Researcher: A tyrosine, the first of three in a row along one strand, stands out at this site on TsaE, a tRNA threonylcarbamoyladenosine biosynthesis protein from a gammaproteobacterium.

The target sequence is: MTSSYLHTYYYLSDTFHYTKIFNKINFKRGSSVIIYLHGQVGAGKTTFVKTYLNYLEKNSEITSPTFSLINEYTMKDIKIFHYDLYRISSVKELYEIGIDYYFEQEGLHFIEWPDKFINELPAASFAIHFKLLDNSRLIKISQKK

The starting minibinder, 63 residues long, is: MKVKEIKITFKIAIDSDDEDDEERFEEEMDSFAEYLIRFAKKQGIDHLEITFTIIEEDDEEDQ

Folding the sequences together gives this model.
């Protein structure tokens, strides 16, 4: 049996072109795509999600989930869930917000700050790491093929 | 129009028995990618994409 892992590193200049990354995100009806977003505060996680939503439907007004734990969107008949787990301090709190209800739904799930709950969350389809490099960003995308 | 772009692809076959070094190998890939990104910035390149495809050869067959 042969398996492969794919690690792709992106550097994009001050003109940010995320569409090259978005084309790698494949969603199929009847399944879910789970995306972990890793990186320090201000590294670009929330911006990535907002940019993706605008890519799907231009001129969308998107609010940050930093002040709410879970935001839900419907774009072109696709459900998209954006989670910010930064302020969740325990597994008990995670279940009290009803996380299972959201994960059972078909769609695209962007999860910020997954590390504390890695054993409780569904397995990622993609893991994306954001790192600041001298006022630019390195974006690393990892997946098992 | 002066859009400058570099794409680099590495295909690396590894022995699945060498799990001890997996974290070290990933750290080395990160360091190499950062070096290439700094090179690209110095040369005025707008876009750099580096792909590592890690191929694990596994003798094990699942039932």
């Amino acid at each position: 049996m042969t398996s492969s892992y794919l690690h792709t590193y992106y550097y994009l200049s001050d003109t940010f072109h995320y569409t090259k990354i978005f084309n790698k995100i494949n969603f199929k009806r009847g399944s879910s795509v789970i995306i972990y977003l890793h990186g320090q505060v201000g590294a670009g996680k929330t911006t990535f999600v907002k940019t993706y939503l605008n890519y799907l439907e231009k001129n969308s007004e998107i609010t940050s989930p930093t002040f709410s734990l879970i935001n839900e969107y419907t774009m072109k008949d696709i459900k998209i869930f954006h989670y910010d787990l930064y302020r969740i301090s325990s597994v008990k709190e995670l279940y009290e917000i009803g996380i299972d209800y959201y994960f059972e739904q078909e769609g695209l799930h962007f999860i910020e700050w997954p590390d504390k709950f890695i054993n409780e969350l569904p397995a990622a389809s993609f893991a994306i790491h954001f790192k600041l490099l001298d006022n630019s960003r390195l974006i690393k995308i990892s997946q098992k093929k | 129009m002066k859009v400058k772009e570099i794409k680099i692809t590495f295909k690396i076959a590894i022995d699945s028995d060498d799990e001890d070094d997996e974290e070290r190998f990933e750290e080395e890939m990160d360091s190499f990618a950062e070096y290439l990104i700094r090179f690209a910035k110095k040369q005025g390149i707008d876009h750099l994409e580096i792909t590592f495809t890690i191929i694990e050869e596994d003798d094990e067959e699942d039932q």

How do they meet?

Modeller: All structures and binding effects here are computed, not measured. The binder's second strand pairs with the target's strand from Ser3 to Tyr11, while its helix covers that tyrosine, Tyr9, and reaches target Leu133 and Lys140. Below, substituted residues are the binder's and their partners the target's. Each variant builds on, and is compared with, the best design so far, the incumbent.

Researcher: Take valine in place of Ala33, which rests on Tyr9, and threonine in place of Ile55, which grazes Thr2, Ser3 and Ser4.

Modeller: The pair is predicted to be severely damaging. No reliable pose emerges, so contacts cannot explain it. Branched valine may crowd Tyr9, but neither substitution is isolated.

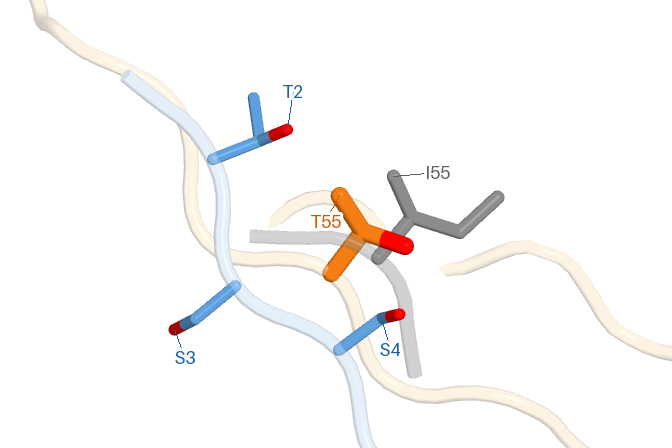
Threonine in place of Ile55 near target Thr2, Ser3 and Ser4, with the old side chain gray, the new one orange and target residues blue. These views use one predicted model apiece and draw its polar contacts as dashes; the discussion ignores those that don't recur across predictions.

Researcher: What about arginine in place of Lys41, glutamate in place of His47 and isoleucine in place of Glu56? The originals touch Tyr11, Leu12 and Lys20, and Ser3 and Tyr5, respectively.

Modeller: This variant underperforms in silico. Arg41 hydrogen-bonds to Tyr11 and forms a salt bridge with Asp134, Glu47 bonds to Ser13 and His17, and Ile56 keeps the old contacts. However, backbone bonds from binder Asp30 to Tyr9 and binder Asp46 to Ser13 disappear, perhaps outweighing the gains.

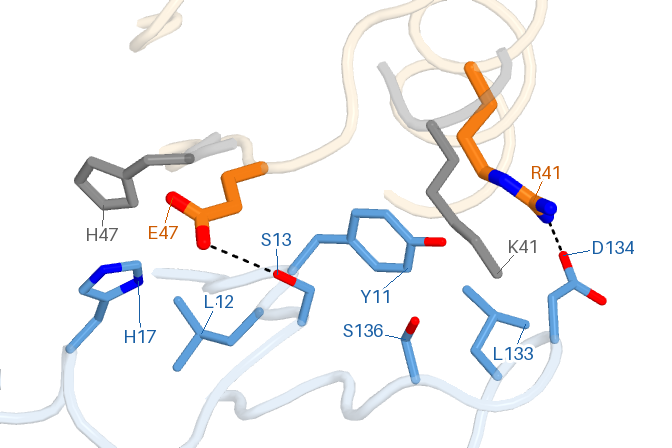
Arginine in place of Lys41 and glutamate in place of His47, with target Tyr11, Ser13, His17 and Asp134.

Researcher: And proline in place of both Asp30 and Glu56? Asp30 bonds to Tyr9 and Lys140, while Glu56 pairs with the Ser3 backbone.

Modeller: Binding is predicted to be far weaker. The binder adopts another pose, with both prolines making only glancing contact. Proline lacks a backbone amide hydrogen, so it probably disturbs both the helix and the strand pairing.

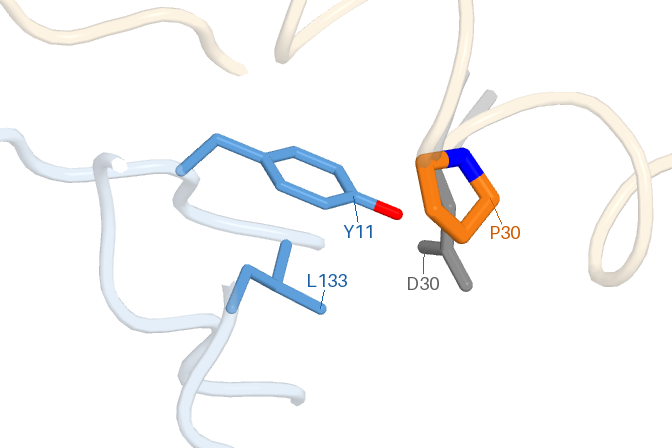
Proline in place of Asp30 near target Tyr11 and Leu133, with the old binder laid onto the new pose.

Researcher: Consider lysine in place of Ile37, glutamate in place of Arg38 and aspartate in place of Glu49. Ile37 nestles among Tyr11, Leu133 and Leu138, Arg38 bridges to Asp134, and Glu49 lies over Thr8 and Tyr10.

Modeller: That is computed to be highly unfavorable. In a different pose, Lys37 bonds to the Tyr11 backbone, Glu38 to Asn135, and Asp49 to Ser13 and Lys20. Position 37 leaves both leucines, suggesting that a charge suits this hydrophobic patch poorly.

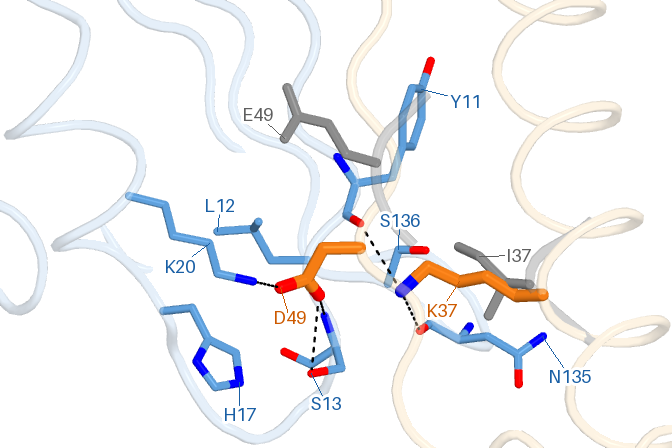
Lysine in place of Ile37 and aspartate in place of Glu49, with target Tyr11, Ser13, Lys20 and Asn135, and the old binder laid onto the new pose.

Researcher: Suppose we have phenylalanine in place of both Ile37, on that patch, and Ile54, which pairs with Tyr5, plus lysine in place of Glu56, beside Ser3.

Modeller: The variant is predicted to bind more weakly. Phe54 keeps its pairing and adds His7, but Lys56 loses the Ser3 bond. Phe37 trades Leu138 for Ser136, and binder Lys41 leaves Tyr11, so the ring may fit this patch less well than isoleucine.

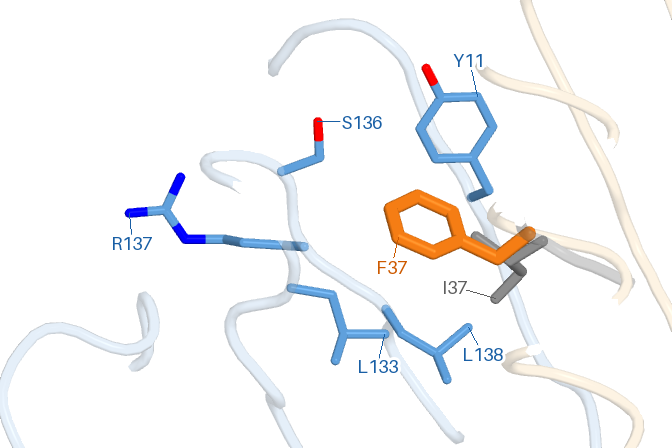
Phenylalanine in place of Ile37, with target Tyr11, Leu133, Ser136 and Leu138.

Researcher: How about arginine in place of Lys41, serine in place of Glu49 and phenylalanine in place of Ile54? Those now contact Tyr11, Thr8 and Tyr10, and the Tyr5 backbone, respectively.

Modeller: Together they are computed to be unfavorable. Arg41 turns to Asp134 and Asn135, Ser49 meets Tyr11, and Phe54 pairs with Leu6 instead. Binder Glu56 also releases Ser3, so the strand seems to have slipped out of alignment.

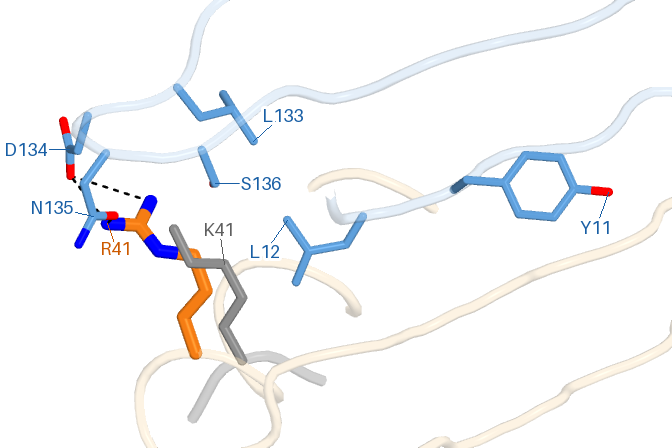
Arginine in place of Lys41, with target Tyr11, Asp134 and Asn135.

Researcher: At the same positions, with the same original partners, what of phenylalanine in place of Lys41, isoleucine in place of Glu49 and glutamate in place of Ile54?

Modeller: This set also underperforms in silico. Phe41 moves to Asn135, Ile49 retains only Tyr10, and Glu54 merely brushes Ser4. Pairing with Tyr5 and Ser3 is gone, plausibly because glutamate favors a strand less than isoleucine does.

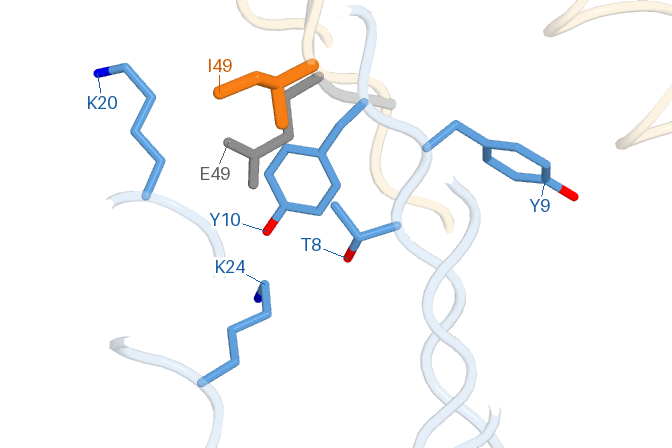
Isoleucine in place of Glu49, with target Thr8, Tyr9 and Tyr10.

Researcher: Next is valine in place of Glu34, which touches Leu133 and bridges to Lys131. It comes with asparagine in place of Ile45, a loop residue skimming Tyr11, and lysine in place of Glu56, at Ser3 and Tyr5.

Modeller: These are predicted to be tolerated, with no clear change, so the incumbent stays. Val34 keeps Leu133, Asn45 remains peripheral, and Lys56 holds its pairing this time. The Lys131 bridge goes, along with others, while binder Glu49 gains bonds to Tyr10 and Lys20, possibly compensating.

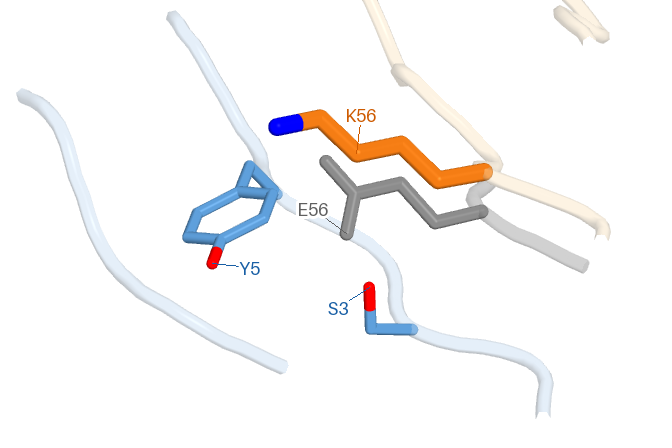
Lysine in place of Glu56, with target Ser3 and Tyr5.

Researcher: What happens with isoleucine in place of Asp17, in a loop without lasting target contact, and threonine in place of Ile55, lightly touching Thr2, Ser3 and Ser4?

Modeller: The variant outperforms in silico and becomes the incumbent, carrying both forward. Thr55 hydrogen-bonds to Ser4, and binder His47 now engages target His17. Threonine suits a strand and offers a hydroxyl to this polar stretch, which may help. Binder Ile17 stays off the target, though an indirect contribution is possible.

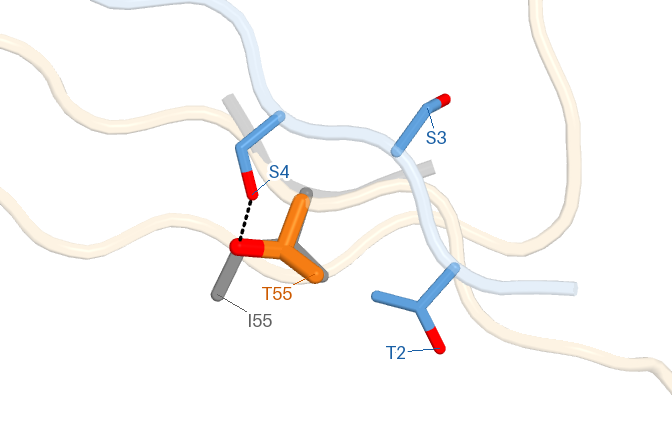
Threonine in place of Ile55, with target Thr2, Ser3 and Ser4.

Researcher: Now take serine in place of Glu26, glutamate in place of Arg38 and glutamate in place of His47. In this incumbent Glu26 bridges to Lys140, Arg38 only grazes Leu133, and His47 contacts Leu12 and His17.

Modeller: The combination is predicted to be damaging. Ser26 offers Lys140 only a hydrogen bond, and Glu38 has no stable partner. Glu47 keeps His17 and bridges to Lys20 but leaves Leu12. Losing the charge pair at Lys140 or the Leu12 packing could be the cost.

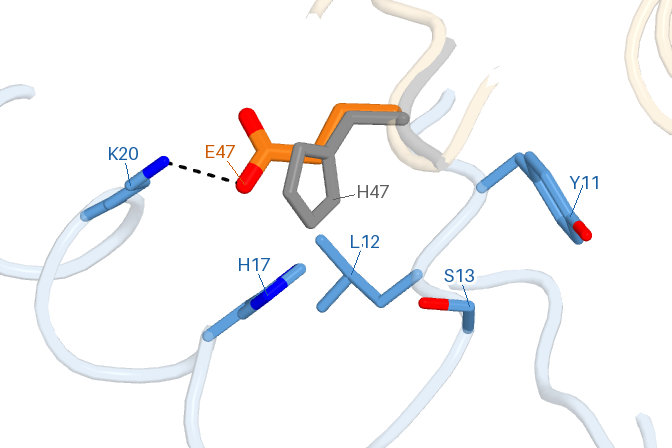
Glutamate in place of His47, with target Leu12, His17 and Lys20.

Researcher: And leucine in place of Ala33, against Tyr9, with alanine in place of Glu34, against Lys131 and Leu133?

Modeller: That pair is predicted to bind much more weakly. Leu33 still meets Tyr9 and Ala34 keeps Leu133, but binder Asp30 loses its hydrogen bonds to Tyr9. Since Glu34's salt bridge was dispensable earlier, bulk at position 33 is the likelier cause, perhaps wedging the helix away.

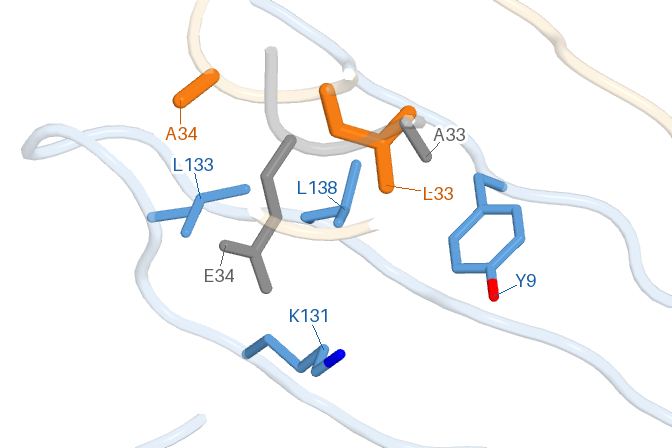
Leucine in place of Ala33 and alanine in place of Glu34, with target Tyr9, Lys131 and Leu133.

Researcher: What about glutamate in place of Met29, which lies on His7 and Tyr9, and aspartate in place of His47, on Leu12 and His17?

Modeller: The variant is computed to be roughly neutral and is not kept. Glu29 bonds to His7. Asp47 retains both partners while adding the Ser13 backbone and Lys20. Hydrogen bonds from binder Thr51 to Thr8 and binder Thr55 to Ser4 vanish, which may cancel those gains.

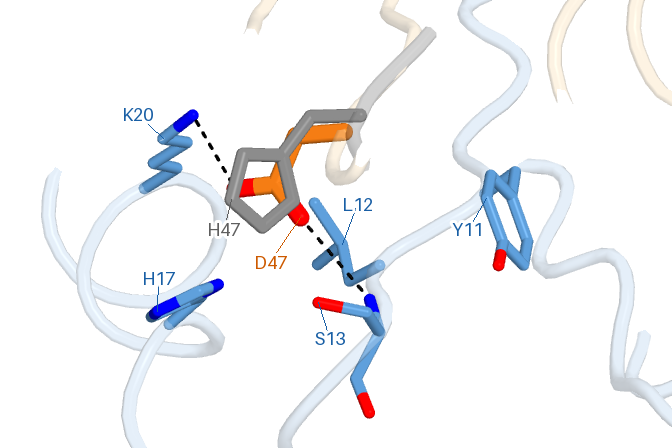
Aspartate in place of His47, with target Leu12, Ser13, His17 and Lys20.

Researcher: Take aspartate in place of His47 again, at Leu12 and His17, with glutamate in place of Arg38, skimming Leu133, and aspartate in place of Thr53, resting on Leu6.

Modeller: This is predicted to be advantageous, and all three enter the new incumbent. Asp47 makes the same contacts as in the previous variant, Asp53 keeps Leu6 and bridges to Lys145, and Glu38 stays marginal. Thr55 loses its Ser4 bond. Added negative charge probably complements the target's lysines, though no single substitution can claim the credit.

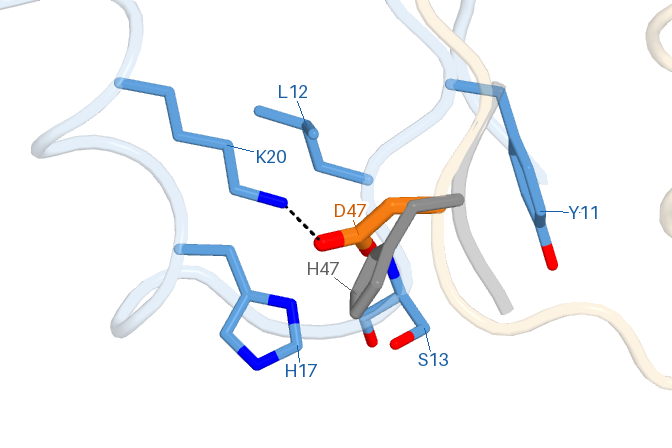
Aspartate in place of His47, near target Leu12, Ser13, His17 and Lys20.

Researcher: How does glutamate in place of Asp30, which bonds to Tyr9 and Lys140, fare alongside tyrosine in place of Ile45, at the fringe of Tyr11?

Modeller: Weaker binding is predicted. Tyr45 stays peripheral, while Glu30 still touches Tyr9 but stops hydrogen-bonding to it and swaps Lys140 for Lys131. Binder Glu26 loses its Lys140 bridge too. The charge is unchanged, so aspartate's shorter reach seems to matter.

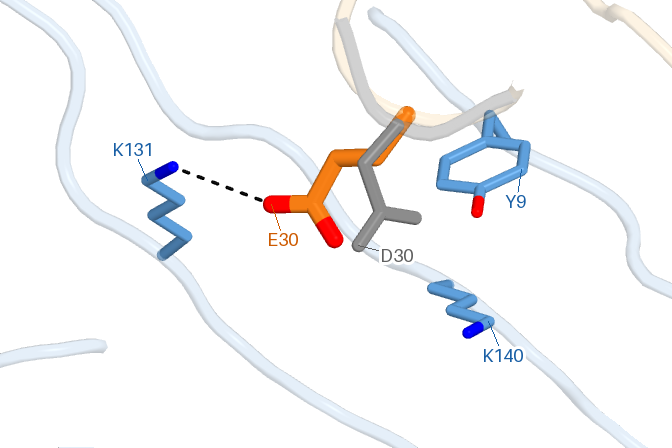
Glutamate in place of Asp30, with target Tyr9, Lys131 and Lys140.

Researcher: Consider valine in place of Ala33, on Tyr9, with proline in place of Asp58 and aspartate in place of Glu61, both tail residues without steady partners.

Modeller: It underperforms in silico. Pro58 touches Met1 and Asp61 remains free. Val33 stays on Tyr9, but binder Asp30 loses its backbone bond there. As with leucine, a larger side chain at 33 may be crowding the tyrosine.

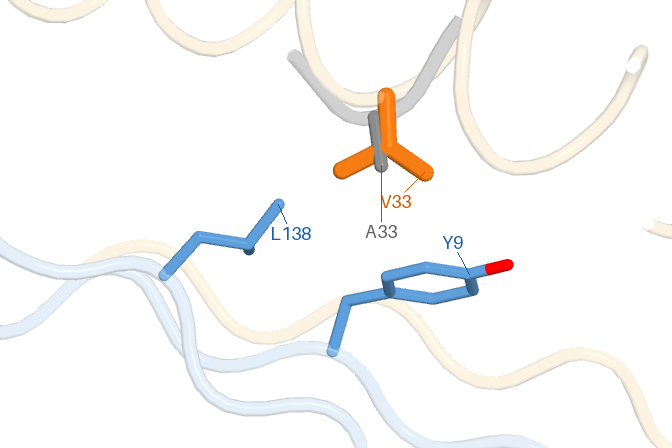
Valine in place of Ala33, with target Tyr9 and Leu138.

Researcher: What of glutamate in place of Met29, now touching His7, and isoleucine in place of Glu57, just reaching Thr2?

Modeller: They are predicted to be tolerated, without real gain, and are not carried forward. Glu29 hydrogen-bonds to Tyr5, His7 and Tyr9, while Ile57 has no regular contact and binder Glu56 loses its Ser3 pairing. The new bonds may only repay the cost of taking a charge out of water.

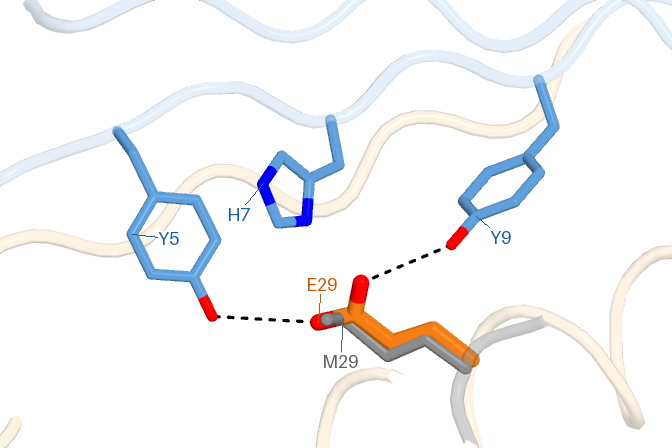
Glutamate in place of Met29, with target Tyr5, His7 and Tyr9.

Researcher: And methionine in place of both Leu48 and Glu49, with lysine in place of Phe52? Leu48 pairs with Tyr11, Glu49 contacts Thr8, Tyr10 and Lys24, and Phe52 pairs with His7 while leaning on Tyr9.

Modeller: This is computed to be strongly unfavorable. The strand slides by two residues, pairing Met48 with Ser13 and Lys52 with Tyr9, while Met49 lies on Tyr10, Leu12 and Lys24. Salt bridges to Lys20 from binder Glu5 and to Lys140 from binder Glu26 break. Phe52's ring may help fix the alignment, though it is not tested alone.

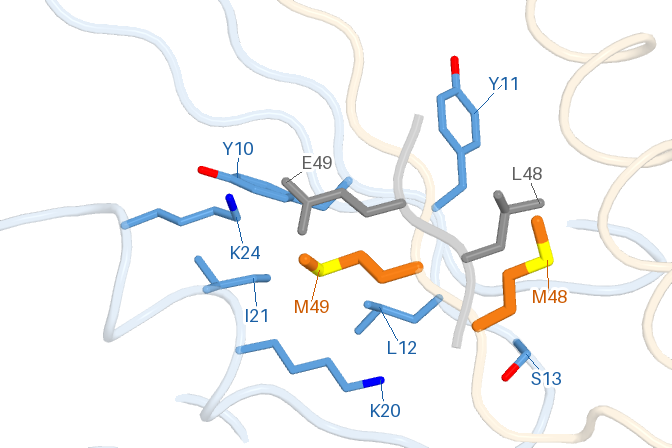
Methionine in place of Leu48 and Glu49, with target Tyr10, Tyr11, Ser13 and Lys24, and the old binder laid onto the new pose.

Researcher: Which design comes out best?

Modeller: The one carrying Ile17, Glu38, Asp47, Asp53 and Thr55. It has a confidently modelled interface and is predicted to bind far more tightly than the start.

Its sequence is: MKVKEIKITFKIAIDSIDEDDEERFEEEMDSFAEYLIEFAKKQGIDDLEITFDITEEDDEEDQ

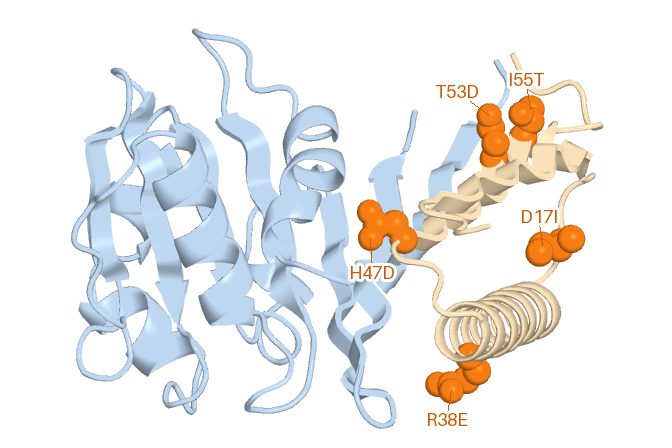
The final complex, with the target pale blue, the binder pale orange and side chains differing from the start as orange spheres.

Researcher: So what does this target want?

Modeller: The predictions favor an aligned strand, with binder Leu48, Ile50, Phe52, Ile54 and Glu56 pairing with target Tyr11, Tyr9, His7, Tyr5 and Ser3. On the binder's helix, they favor small Ala33 and short, acidic Asp30 against Tyr9, and aliphatic Ile37 against Tyr11 and Leu138. Around that core they favor acids, with binder Glu26, Asp47, Glu49 and Asp53 facing target Lys140, Lys20, Lys24 and Lys145. Binder positions 29 and 34 look more forgiving. Although substitutions come in groups, the predictions argue against bulk at 33, lysine or phenylalanine at 37, proline in the contacting helix or strand, and new polar contacts bought at the expense of backbone pairing.